Target, a DUF1819 family protein from Flavobacteriaceae: MIAEKKYNFSFTAASLRTREFVLVAKHLFENSVEDVESALGNGKKATGRRYFKEMYKWIDTLTKGQIKALLEGSYKVQNEITFIAACKHFHFIRDFIIEVVREKYLVYDYEITDGDYISFFRRKAEYHPEMNKLTEVTQKKVKQVTFKILEQAGLINNVRSKMIQPQIIESETRKAILADNAELFKIFLLSDFDIENLKA

Starting binder, a nanobody: QVQLVESGGGLVQAGGTLKLSCAASGSDFTIVGMAWYRQAPGKQRELVASIGPSSIIDYADSVKGRFTISKDNAENTLYLRMNSLKPEDTAVYYCKATAVYDSKEYDYWGQGTQVTVSS

The site is mostly helical. Binder loops CDR1 and CDR2 cover a hydrophobic patch of target L28, F29, F52 and Y56. Target D60 bonds with CDR2 and the framework, while CDR3 meets target D35, E37, K45 and R49. Numbering runs sequentially along each chain rather than by an antibody scheme.

All structures, and all gains or losses of binding, are computed rather than measured. Each round alters the parent sequence, meaning the best binder so far.

## Round 1

Binder D102 forms a salt bridge with target K45, and binder S103 hydrogen-bonds to target D35, V36 and E37. Does the D102W/S103H variant retain, exceed or fall short of the parent sequence's binding?

Result: Predicted binding falls far short. No reliable pose emerges, possibly because two bulky rings disrupt this polar network.

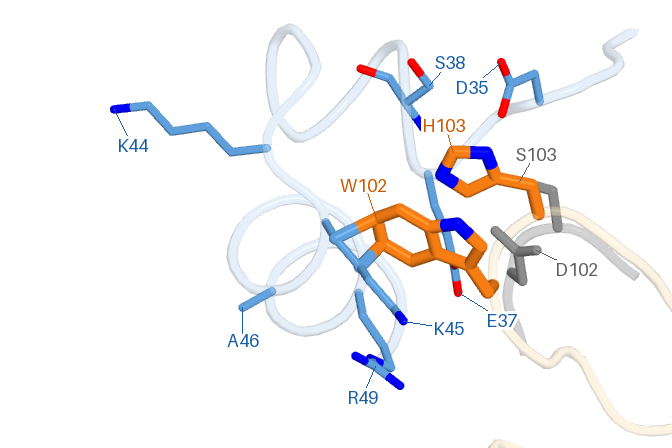
D102W and S103H near target D35, E37 and K45, with old side chains gray, new ones orange and target residues blue. Here and below, any dashes link polar atoms that lie close in one sampled model; only those that persist from model to model count as bonds in the text.

## Round 2

Binder T30 rests on target F52 and Y56, G52 grazes target Y56 and D60, and D102 pairs with target K45. Could T30V, G52R and D102Y together give a tighter hold?

Result: No, the modelled hold is looser. The binder's placement is uncertain, and no single replacement can be blamed.

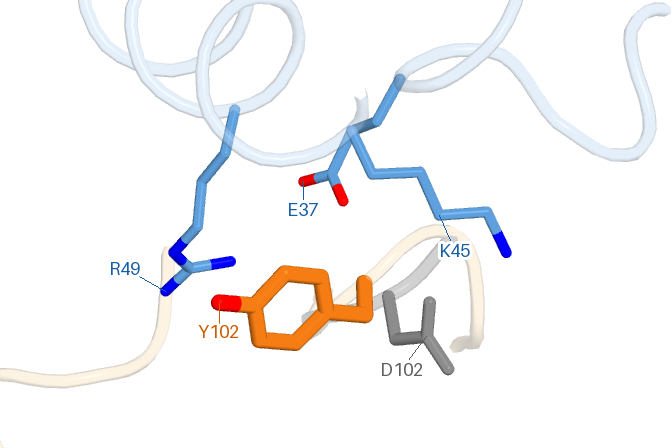
D102Y beside target E37, K45 and R49.

## Round 3

The small hydroxyl of binder S103 reaches target D35 and the backbone of V36 and E37. Can S103Y alone be regarded as beneficial?

Result: No, it is predicted to be highly detrimental, leaving no convincing complex. Tyrosine keeps a hydroxyl but probably holds it too far out to make the same bonds.

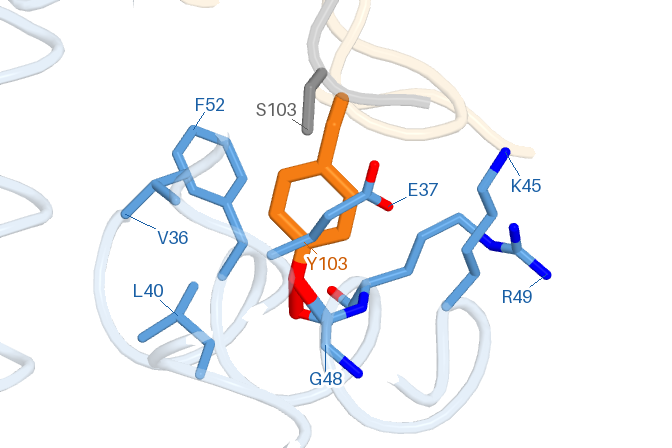
S103Y among target V36, E37, K45 and F52.

## Round 4

Binder F29 brushes target K53, the S55 backbone bonds to target D60, and E105 has no lasting partner. Is F29W/S55T/E105F predicted to strengthen or weaken binding?

Result: It is predicted to strengthen it, and becomes the parent sequence. Binder W29 and T55 behave like their predecessors, while F105 now lies against target H27 and N31. Binder S103 gains a backbone hydrogen bond to target H27, and V32 loses its packing on target F52. The added aromatic contact is a plausible cause, though it is not tested alone.

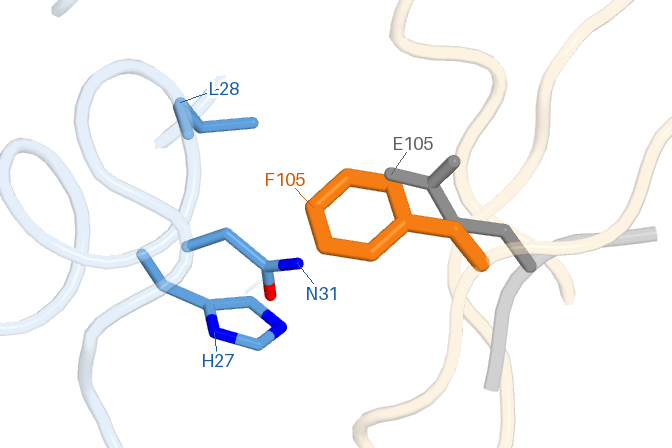
E105F beside target H27, L28 and N31.

## Round 5

Binder T55 bonds through its backbone to target D60, while S103 links target H27, D35, V36 and E37. Will T55R with S103R let the binder engage more strongly?

Result: No, much less strongly in the prediction, with no settled pose. Despite the acidic neighbours, arginine may be too long for the space at binder position 103.

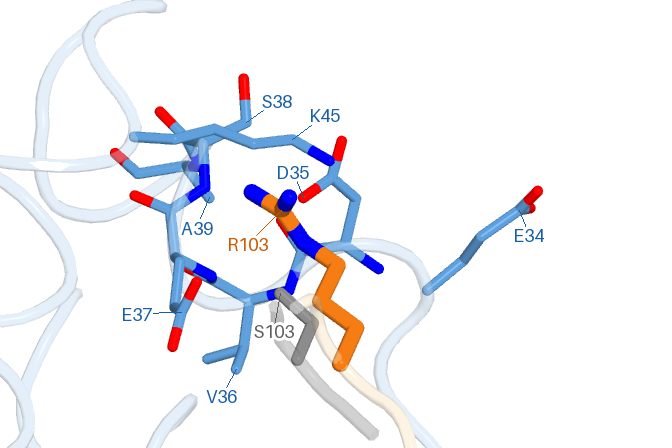
S103R overlaid on the parent pose, near target D35, V36 and E37.

## Round 6

Binder G52 makes only glancing contact with target Y56 and D60. Does G52D gain or lose affinity?

Result: It loses a great deal of predicted affinity and cannot be placed reliably. Repulsion between the new carboxylate and target D60 is a reasonable inference.

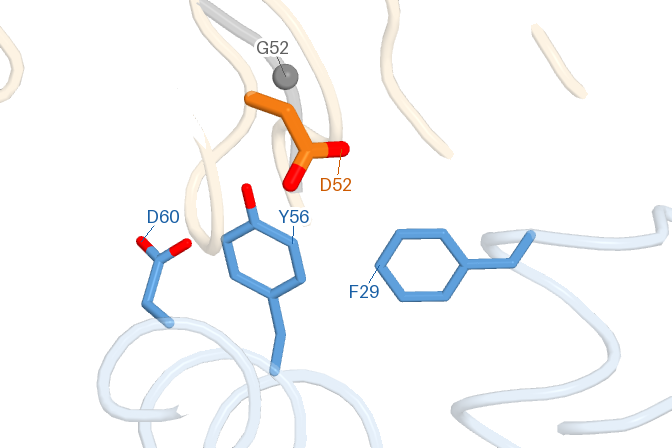
G52D overlaid on the parent pose, near target F29, Y56 and D60.

## Round 7

Binder P53 nestles against target L28, F29 and Y56. Does P53A retain, exceed or fall short of the parent sequence's binding?

Result: Computed binding falls far short, and no dependable pose remains. Alanine offers less nonpolar surface and more backbone freedom, so both packing and loop shape may suffer.

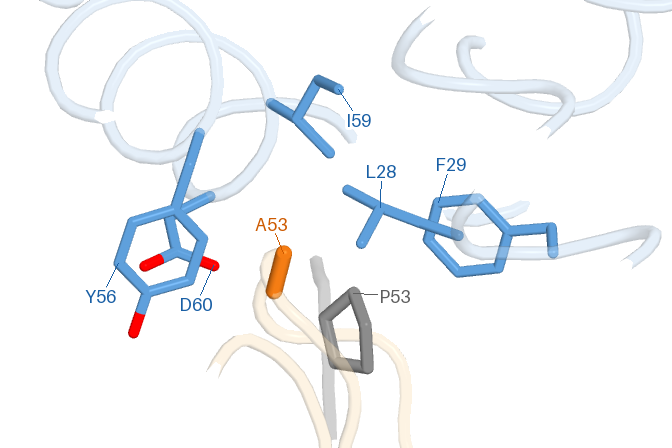
P53A facing target L28, F29 and Y56.

## Round 8

Binder V32 contacts target L28 and Y56, while D102 and S103 bond to the target's charged patch around E37. Could V32L, D102P and S103L tighten the hold?

Result: No, the expected hold is far looser, with no clear binding mode. Proline and leucine side chains cannot supply the former salt bridge and hydrogen bonds, which probably matters, although V32L may contribute.

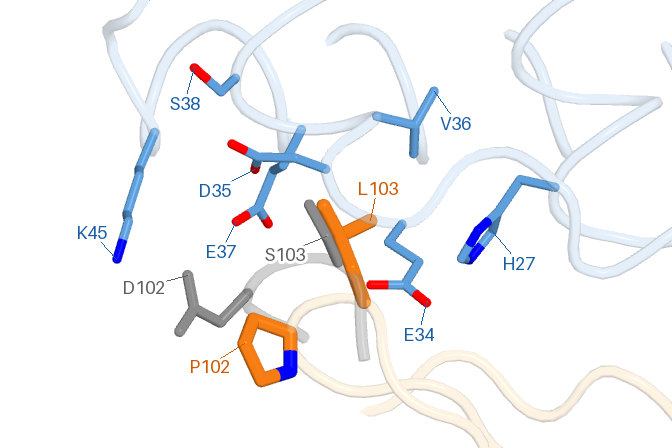
D102P and S103L near target D35, E37 and K45.

## Round 9

Binder P53 sits on the hydrophobic surface of target L28, F29 and Y56, with target D60 nearby. Can P53R be regarded as beneficial?

Result: No, it is computed to be severely detrimental, and the pose is unresolved. As with alanine, losing the compact, rigid ring is the likely cost.

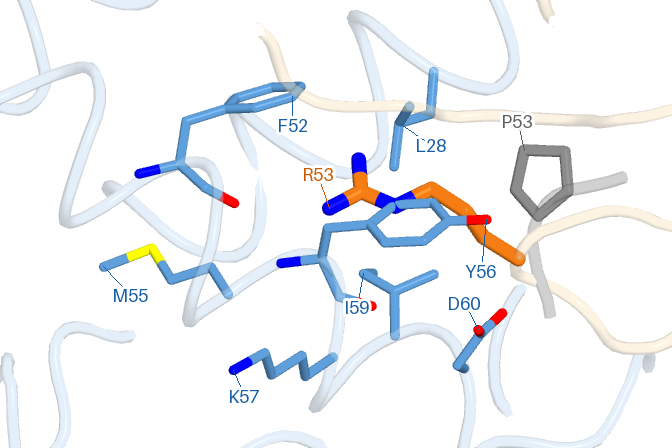
P53R overlaid on the parent pose, near target L28, Y56 and D60.

## Round 10

Binder S54 hydrogen-bonds to the backbone of target L62, touches target I67, and bonds through its own backbone to target D60. Is S54T predicted to strengthen or weaken binding?

Result: It is predicted to weaken it. Threonine keeps the D60 bond and packs against target I59, L62 and I67, but the L62 hydrogen bond disappears and binder P53 loses its packing on target L28. The extra methyl group may nudge the loop out of position.

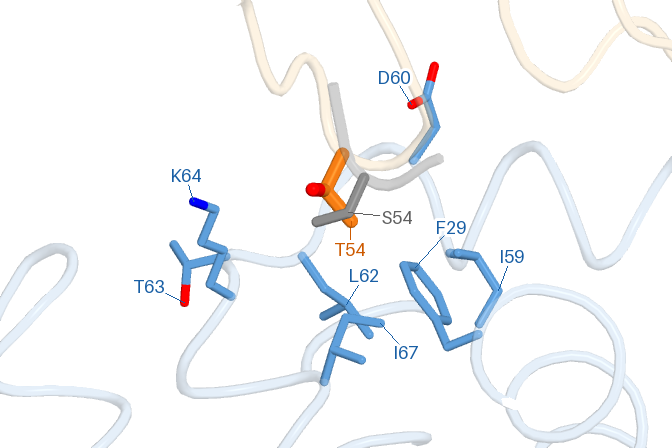
S54T among target I59, D60, L62 and I67.

## Round 11

Binder G33 has no consistent target contact, whereas S54 meets target D60, L62 and I67. Will G33D with S54K let the binder engage more strongly?

Result: No, modelled engagement is far weaker, with no trustworthy pose. Lysine may crowd a position where even threonine fares poorly, but its effect cannot be separated from that of G33D.

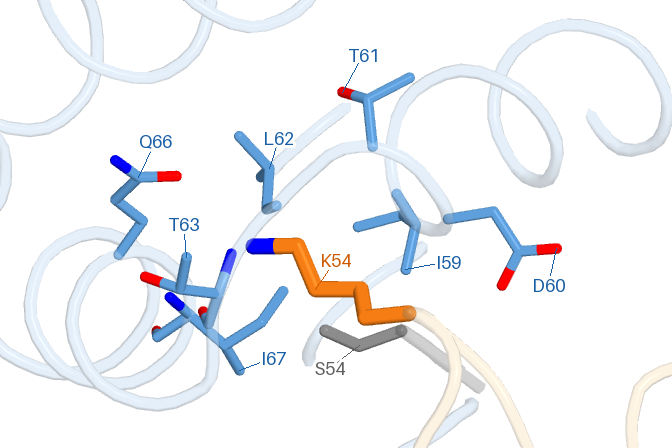
S54K overlaid on the parent pose, near target D60, L62 and I67.

## Round 12

Binder T30 leans on target F52, K53 and Y56. Does T30S gain or lose affinity?

Result: Predicted affinity drops sharply, and no well-defined complex remains. Serine lacks only a methyl group, which suggests that this group provides important packing against the target's aromatic rings.

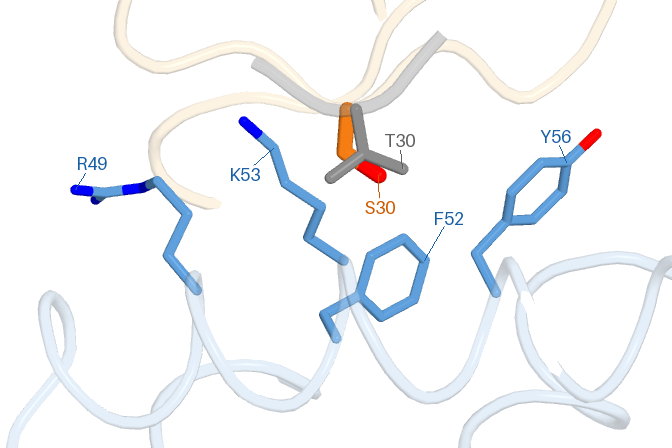
T30S overlaid on the parent pose, near target F52, K53 and Y56.

## Round 13

Binder V100 packs only against target F52. Does V100H retain, exceed or fall short of the parent sequence's binding?

Result: It is predicted to exceed it, and is carried forward. Histidine keeps that contact, reaches target H27 and E37, and hydrogen-bonds to H27. Binder S103 gives up its own H27 bond, while F105 gains contact with target L28. A polar ring seems to suit this border between aromatic and charged surfaces.

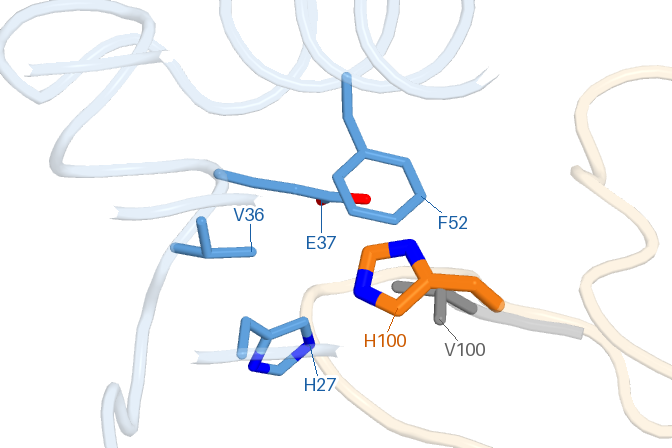
V100H among target H27, E37 and F52.

## Round 14

The backbone of binder T55 bonds to target D60, and F105 covers target H27 and L28. Could T55D with F105H give a tighter hold?

Result: No, the computed hold is looser. Binder D55 loses the backbone bond and puts a like charge beside target D60, while H105 trades its packing for a hydrogen bond to target H27. Binder S54 leaves target I67 and bonds to the I59 backbone, and binder H100 bonds to target E37. Repulsion and lost packing probably outweigh these new bonds.

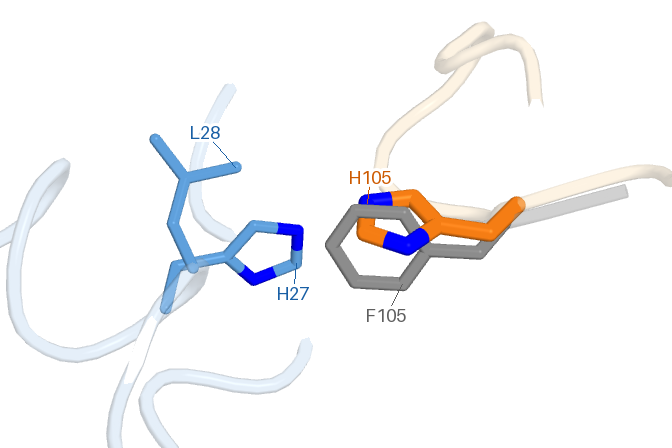
F105H beside target H27 and L28.

## Round 15

Binder G52 skims target Y56 and D60, and I56 rests on target K64. Can G52R with I56F be regarded as beneficial?

Result: Yes, the pair is predicted to be beneficial, and both are kept. Binder F56 spans target F29, K64 and I67, whereas R52 only grazes target L28. CDR2 contacts also shift: P53 packs against target D60, and S54 hydrogen-bonds to it instead of engaging target L62 and I67. Binder T55 exchanges its D60 bond for one to the L62 backbone. The broader aromatic packing is the likelier source of the gain, but neither replacement is isolated.

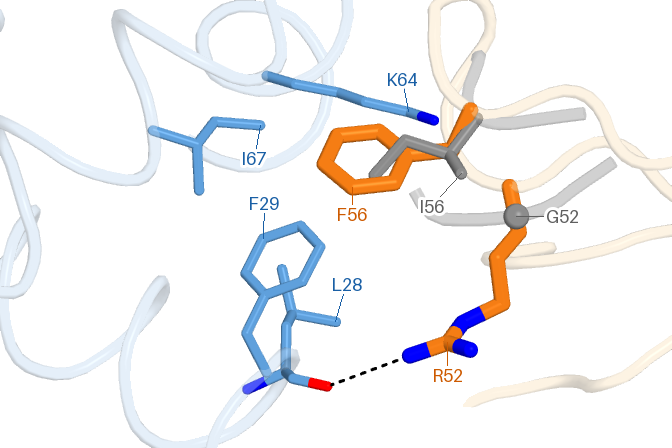
G52R and I56F near target L28, F29, K64 and I67.

## The resulting design

The best design carries F29W, G52R, S55T, I56F, V100H and E105F, and is predicted to bind far better than the start, with a confidently modelled interface.

Final sequence: QVQLVESGGGLVQAGGTLKLSCAASGSDWTIVGMAWYRQAPGKQRELVASIRPSTFIDYADSVKGRFTISKDNAENTLYLRMNSLKPEDTAVYYCKATAHYDSKFYDYWGQGTQVTVSS

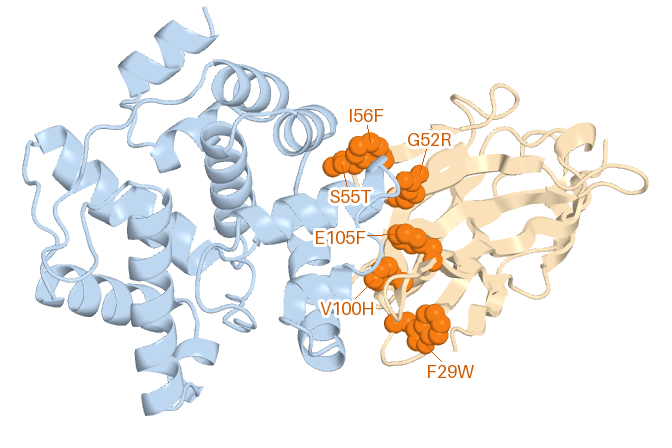
The whole final complex, with the target pale blue, the binder pale orange and the replaced side chains as orange spheres.

## What this target wants

The predictions favor compact binder residues T30, V32 and P53 on the hydrophobic patch around target Y56. They favor small hydrogen-bonding serines at binder positions 54 and 103. Binder K71 and N73 hold target D60, Y101 meets target R49, and D102 pairs with target K45, although none of these four is tested alone.

Predicted gains accompany rings around this core: binder H100 and F105 near target H27, and binder F56 against target F29, K64 and I67.

The predictions argue against trimming binder T30, replacing P53, enlarging S54 or S103, and placing acidic side chains near target D60.